The starting design was a 63-residue, three-helix minibinder directed against a YdhG-like domain-containing protein from Bacilli. All structures and outcomes described here were computed predictions, not laboratory measurements.

Target sequence: MTYQQKTLPTKVDPKEHIEALDVSKTKKEDGLKLLKIFTEETGEEPVMWGPSIIGYGIYEYTTTSGIEGVWPMTGFSIQKARFSLYLKFDKKISQQFLDRIGKYKAGVSCVYVNKLADIDEEVLREFIREGYQYMQSHFKTIDRL

Starting binder sequence: QSFYDFFKEFAKENGEEGREMAEMAREMRREYESSGDDDADDEFAFEEFAFHFLIPQFLLKNQ

In silico complex, binder last:
């Protein structure tokens, strides 16, 4: 197997990335607020992974076939239609927060939110904190690559 | 191409769970395509993205 992971941490400053996006000023303001919220609740520095993922934390995995990889434990990305929040961890735990968070759409692996005004910030903060701790308790963490 | 081959082999080695993951990745692609972004990562980059966001639930299920 000759696979090498292509999506990796970059040196792009996440704040500068958000400010440079071709999106409305309101979406940039929401993006900067998400940056602050995720940073505060995870206790990690944000890192750009590839062109769009703002990630927090790093876990390492090995499949039974011996394939190795690294990935952020949680994070978000900013898209023209919506924010993608990478907050689907344990189904039961995640649903408890989603029942209280406000207006969202569930994706297969993430939570879609049109704007931050649609959701409760304190519920979001709890969700991020609990989800990050869940990932830390189940996966091997590493400090940097 | 090589990631596509890797993903197919992973799915094959993990049987029904691997096929379920591949189906979830296809649904993720449809979600991504509805996002309004015209910045098209090639299919290879998206499959890597999908795999990595699905893998935690898959690994935990096998514990």
């Amino acid at each position: 197997m000759t696979y090498q992971q292509k999506t990796l941490p970059t040196k792009v400053d996440p704040k500068e990335h958000i400010e440079a996006l071709d999106v409305s000023k309101t979406k940039k303001e929401d993006g900067l607020k998400l940056l602050k919220i995720f940073t505060e609740e995870t206790g990690e520095e944000p890192v750009m992974w590839g062109p769009s993922i703002i990630g927090y934390g790093i876990y390492e995995y090995t499949t039974t076939s011996g394939i190795e990889g690294v990935w952020p434990m949680t994070g978000f990305s900013i898209q023209k239609a919506r924010f993608s929040l990478y907050l689907k961890f344990d189904k039961k735990i995640s649903q408890q927060f989603l029942d209280r968070i406000g207006k969202y759409k569930a994706g297969v692996s993430c939570v879609y939110v049109n704007k931050l005004a649609d959701i409760d910030e304190e519920v979001l903060r709890e969700f991020i904190r609990e989800g990050y701790q869940y990932m830390q308790s189940h996966f091997k963490t590493i400090d940097r690559l | 191409q090589s990631f596509y081959d890797f993903f197919k082999e992973f799915a094959k080695e993990n049987g029904e769970e691997g096929r379920e993951m591949a189906e979830m990745a296809r649904e993720m692609r449809r979600e991504y395509e509805s996002s309004g972004d015209d910045d098209a990562d090639d299919e290879f980059a998206f499959e890597e993205f999908a795999f990595h966001f699905l893998i935690p639930q898959f690994l935990l299920k096998n514990q």

Helix 3 supplied most of the interface. Its F44 and E48 met the target's N-terminal loop, its F49, H52 and F53 gathered around target W71, and its P56, L59 and L60 reached the region around target F139. Helix 2 crossed the target loop containing V108, with binder E31 hydrogen bonded to that residue's backbone and to target Y112. The binder loop that followed lay along target Q79 to R82, while helix 1 rested against target Y3, T63 and I67.

Round 1 tested F49H, which finished level with the starting design in the prediction. The phenylalanine on helix 3 had lain against target I53, W71 and Y86. Histidine kept I53 and W71, gave up Y86 and formed a hydrogen bond to target T7, so a polar contact may have offset the loss of an aromatic one. The starting design remained the parent, the best design so far and the basis of the next variant.

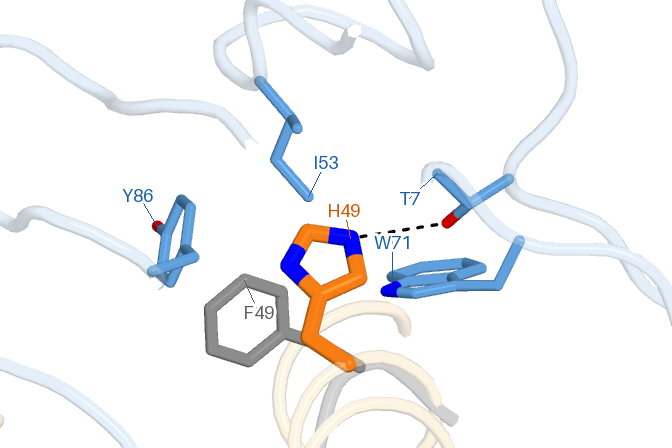
F49H is shown with target T7, I53, W71 and Y86, with the old side chain gray, the new one orange and target residues blue. Dashes in these pictures mark polar contacts in a single prediction; only those that persist from model to model count as bonds in the text.

In round 2, M24F/F44Y came out behind the parent and was dropped. Binder M24 on helix 2 had contacted target V108, and binder F44 on helix 3 had contacted target Y3 and K6. The variant could not be placed reliably on the target, and this round alone could not separate the effects of the two substitutions.

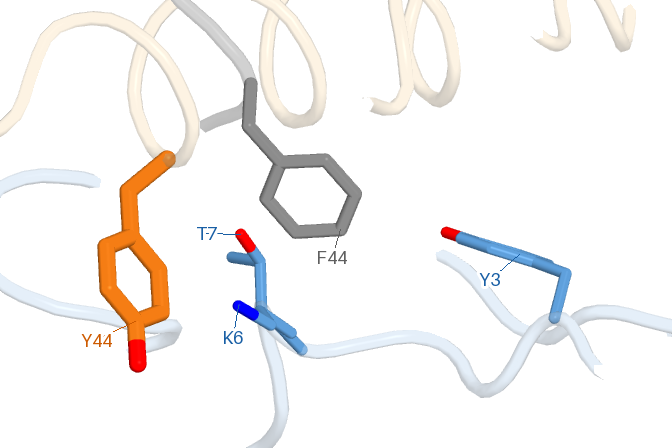
F44Y is shown near target Y3, K6 and T7, with the variant laid onto the parent's pose.

L60F, in round 3, left the prediction essentially unchanged and was not kept. Near the end of helix 3, phenylalanine met the same target residues as leucine: Y134, H138 and F139. This aromatic patch appeared to accept the larger hydrophobic side chain without rewarding it.

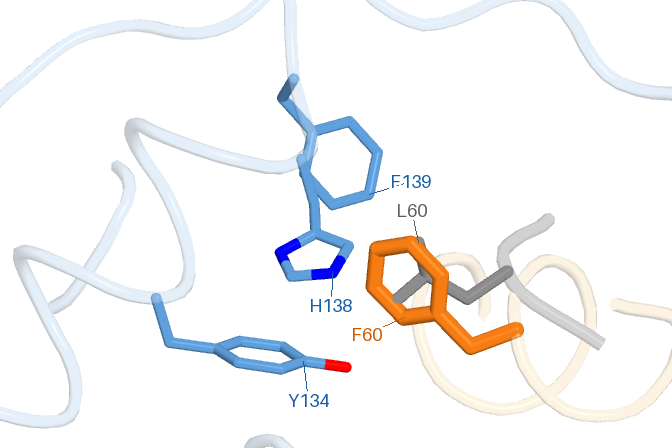
L60F is shown with target Y134, H138 and F139.

Round 4 introduced H52F and ended in a tie with the parent, which was retained. Binder H52, in the middle of helix 3, had hydrogen bonded to target Q5 and Y61 and touched W71. Phenylalanine cannot make those side-chain bonds, and in a shifted pose it lay among target I53, W71, P72, T74 and Y86. The new nonpolar contacts may have compensated for the lost polar ones.

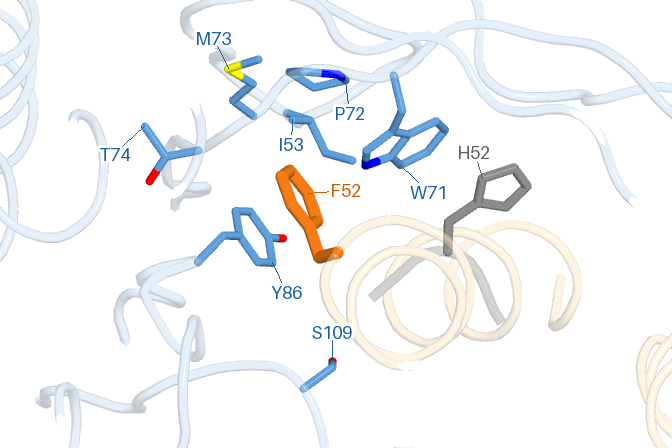
H52F is shown with target I53, W71, P72, T74 and Y86, with the old binder laid onto the new pose.

The round 5 variant, F44W/E48V, fell behind in the prediction and was discarded. Binder E48 had tied helix 3 to the target's N-terminal loop through hydrogen bonds to Y3, T7 and the backbone of K6 and T7. No dependable placement emerged for the variant. A valine side chain can make none of these bonds, although the bulkier tryptophan at binder position 44 could also have been responsible.

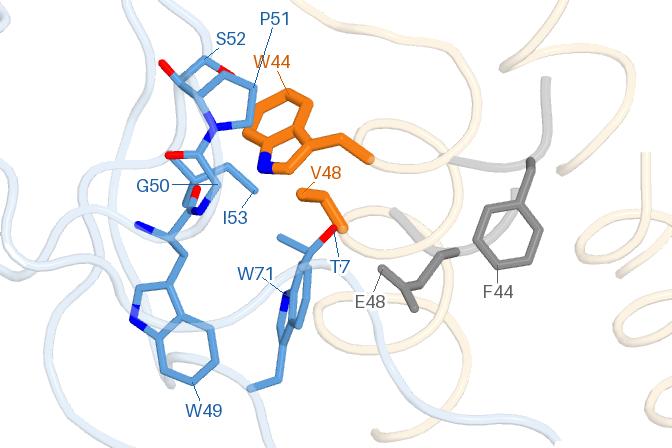
F44W/E48V is shown near target T7, P51, S52, I53 and W71, with the variant laid onto the parent's pose.

E31I was tested alone in round 6 and came out behind, leaving the parent in place. On helix 2, the glutamate had contacted target G107 and V108 and hydrogen bonded to the V108 backbone and to Y112. With isoleucine, the binder's position became uncertain. A branched hydrocarbon cannot accept hydrogen bonds, which suggested that the carboxylate helped to locate this helix.

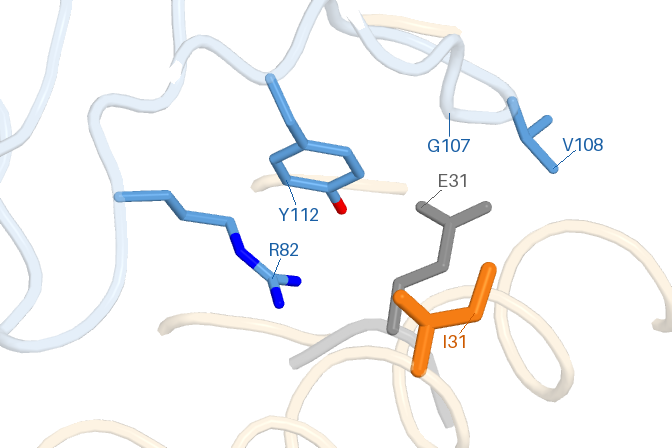
E31I is shown with target R82, G107, V108 and Y112.

Round 7 combined two substitutions as F3M/E31I, which also trailed the parent and was set aside. Binder F3 on helix 1 had rested against target Y3, but the variant again lacked a trustworthy pose. Because E31I had been unfavorable by itself, the result showed only that F3M did not rescue it.

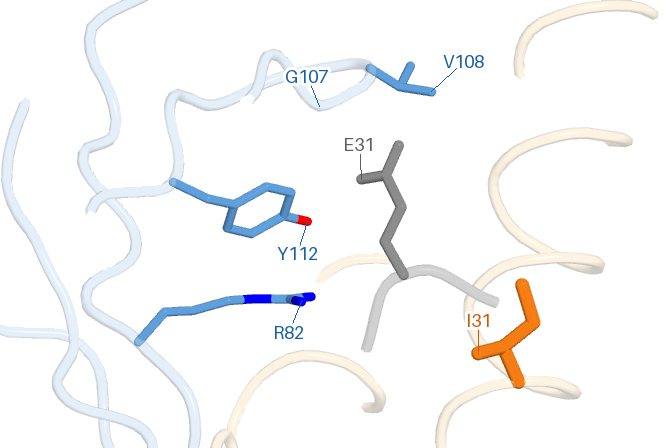
E31I is shown near target R82, G107, V108 and Y112, with the variant laid onto the parent's pose.

In round 8, F44Y alone came out ahead in the prediction and became the parent. Tyrosine kept the contact with target K6 and lost the one with Y3, and some hydrogen bonds elsewhere disappeared, so the contacts did not explain the gain. A hydroxyl may simply suit the polar surroundings of this loop. The result also pointed to M24F, alone or in combination, as the liability in round 2.

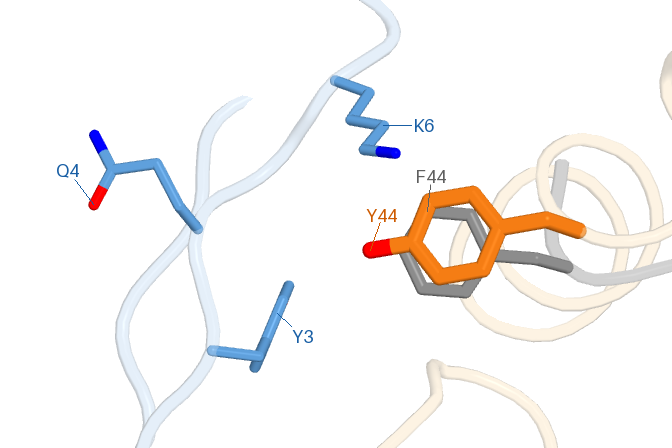
F44Y is shown with target Y3, Q4 and K6.

Y32F, in round 9, placed behind the new parent and was not carried forward. Binder Y32 on helix 2 had only grazed target R82, yet removing its hydroxyl left the complex without a well-defined arrangement. So slight a contact did not account for the outcome, and a role in supporting the binder's own shape remained a possibility.

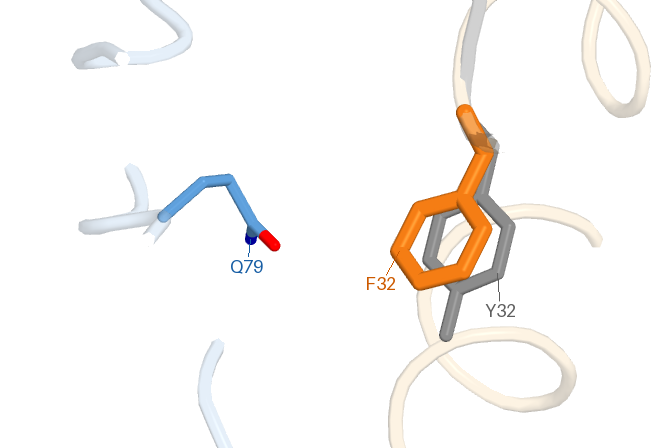
Y32F is shown with target Q79.

Round 10 tested F49H/I55L, which drew level with the parent and did not replace it. Binder H49 again hydrogen bonded to target T7 and gave up Y86, while leucine at position 55 met target Y61 as isoleucine had. Hydrogen bonds appeared elsewhere, including one from binder D41 to target S52, but helix 2 lost contacts with target R82, V108 and S109. These changes may have cancelled out.

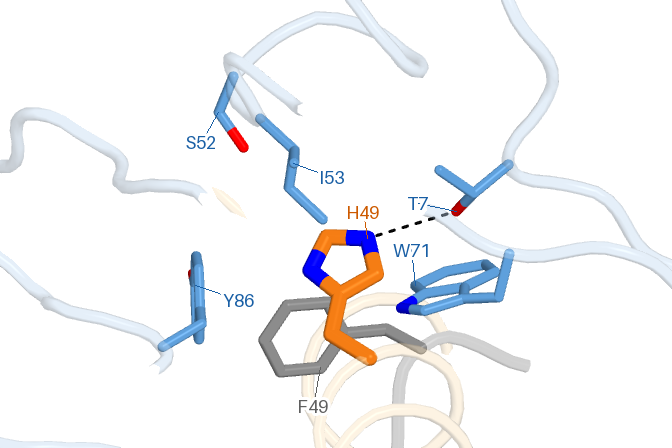
F49H is shown with target T7, S52, I53, W71 and Y86.

With E27Q/P56R, round 11 moved ahead of the parent, and both substitutions were kept. Glutamine at binder position 27 touched target V108 as glutamate had. On helix 3, P56 had contacted only target F139 in the parent, whereas arginine extended along Y59, M135 and F139 and hydrogen bonded to the backbone of target K88. Its long aliphatic stem and polar tip suit such a site, and removing a proline may also have steadied the helix. The contacts made P56R the more likely contributor, but neither substitution was tested alone.

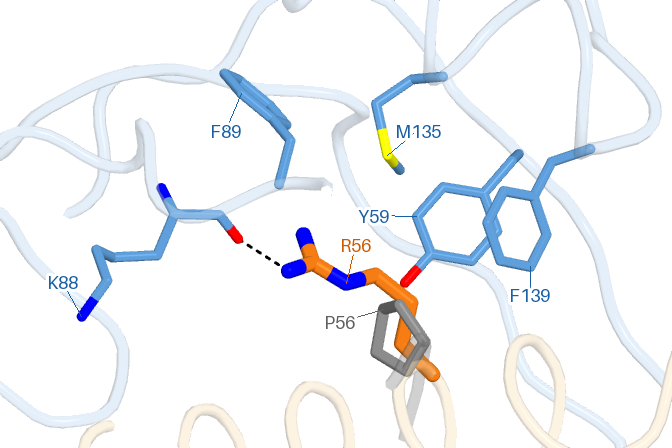
P56R is shown with target Y59, K88, F89, M135 and F139.

D37S/E48S made no appreciable difference to the prediction in round 12, and the parent stood. In the binder loop, serine lost the contacts of D37 with target Q79 and K80. Serine at position 48 kept a hydrogen bond to target T7 and touched W71, but gave up the rest of the glutamate's network. The pose shifted, with helix 1 gaining contacts to target M1 and Y3, which may have made up for the losses.

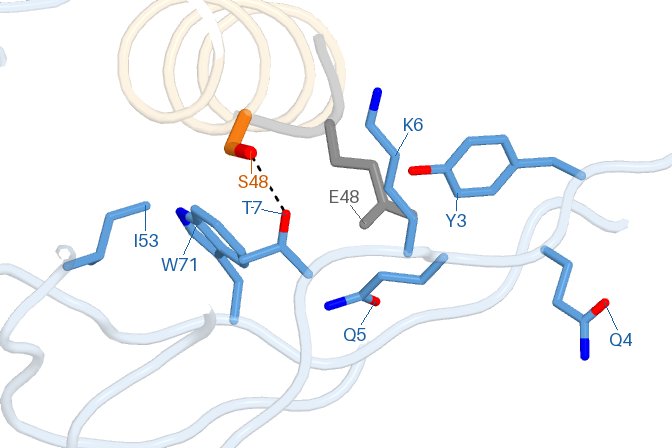
E48S is shown with target Y3 to T7, I53 and W71.

Round 13 introduced D42K/L60I, which came out ahead and was adopted as the parent. Early in helix 3, D42 had made only marginal contact with target P51 and S52, and the longer lysine settled against both. Isoleucine at position 60 preserved the contacts with target H138 and F139. New hydrogen bonds also joined the backbones of binder S35 and target K80, and linked binder Q63 to target H138. The added reach of lysine was a plausible benefit, though its share could not be isolated.

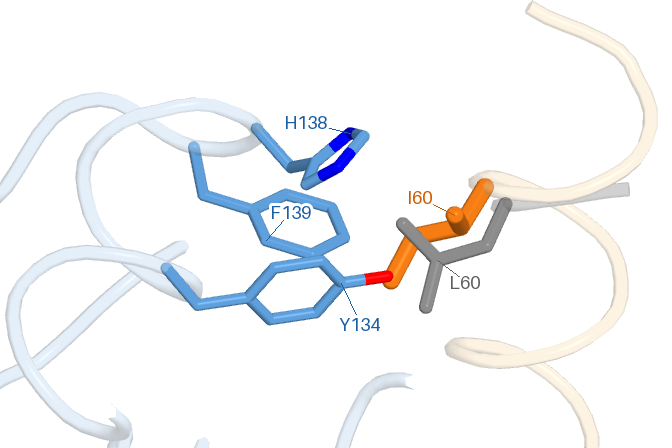
L60I is shown with target Y134, H138 and F139.

F49H returned in round 14, this time finishing ahead in the prediction and entering the parent. By then binder F49 lay against target W71, Y86, S109 and C110, and histidine retained all but C110. Elsewhere, binder F46 gained a contact with target Y112, and binder F3 with target Y3. In rounds 1 and 10, histidine had instead sat by target T7 and I53. Its value therefore seemed to depend on the intervening substitutions, perhaps because a polar ring suited the new setting beside target S109.

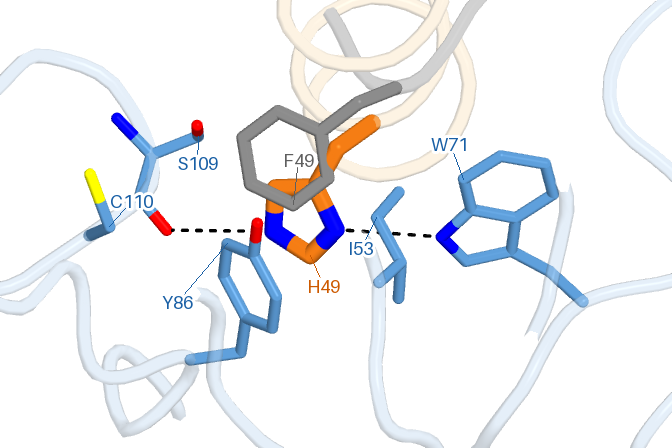
F49H is shown with target I53, W71, Y86, S109 and C110.

In round 15, F46M came out behind and was rejected. The phenylalanine on helix 3 had fitted against target C110 and Y112, whereas methionine left both and merely brushed target Q79. A flat, rigid ring probably covered this surface better than a flexible chain could.

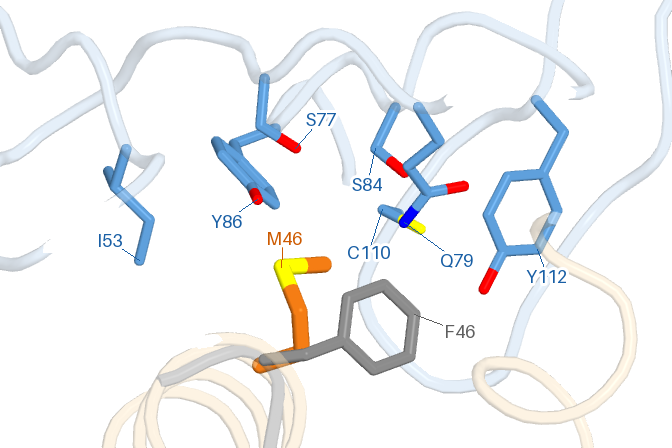
F46M is shown with target Q79, S84, Y86, C110 and Y112.

Round 16 tested M28A/D41E, which pulled ahead in the prediction and became the parent. On helix 2, alanine gave up the contacts of M28 with target V108 and S109, apart from a glancing approach to V108. On helix 3, glutamate lost the salt bridge from D41 to target K6 and scarcely reached P51. Binder K42 regained target S52, and binder E48 traded its packing against target K6 for Y3. Since both substituted positions lost contacts, the interface offered no clear explanation, and neither substitution could be credited separately.

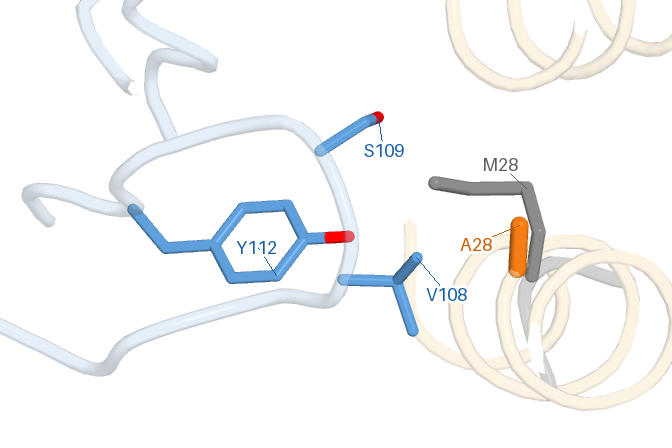
M28A is shown with target V108, S109 and Y112.

The round 16 design was the best overall and came out far ahead of the start, with a confidently predicted interface. It carried E27Q/M28A/D41E/D42K/F44Y/F49H/P56R/L60I.

Final binder sequence: QSFYDFFKEFAKENGEEGREMAEMARQARREYESSGDDDAEKEYAFEEHAFHFLIRQFLIKNQ

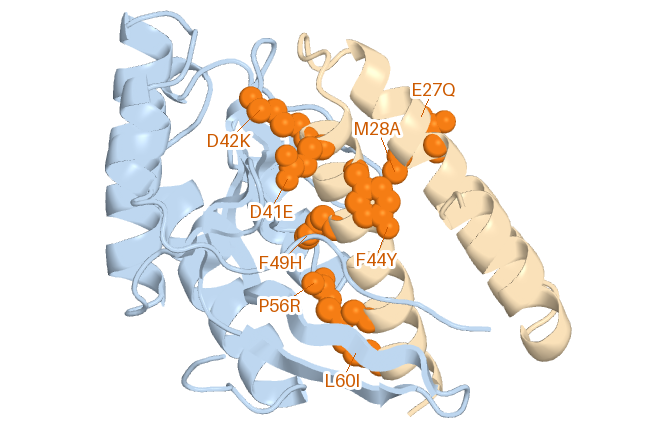
The whole final complex is shown with the target pale blue, the binder pale orange and the side chains that differ from the start as orange spheres.

Taken together, the predictions favored a binder whose helix 3 covered the target's aromatic residues while hydrogen bonding to the loops around them. Position 46 preferred phenylalanine to methionine against target C110 and Y112, and position 44 preferred tyrosine to phenylalanine beside target K6. Histidine at 49 helped only in the later background, and in the final model it hydrogen bonded to target W71 and the S109 backbone. Arginine at 56, spanning target Y59, M135 and F139, and lysine at 42, against target P51 and S52, each belonged to a favored pair. Position 60 accommodated all three hydrophobic side chains examined. Binder E48 and H52 supplied hydrogen bonds to the target's N-terminal loop, although variants with serine and phenylalanine, respectively, held level in shifted poses.

On helix 2, the predictions favored keeping glutamate at 31, bonded to target V108 and Y112, and tyrosine at 32, while a large side chain at 28 appeared dispensable. They disfavored E31I, Y32F and F46M individually, as well as the pairs M24F/F44Y and F44W/E48V, so added bulk or hydrophobicity was no general route to better predicted binding at this site.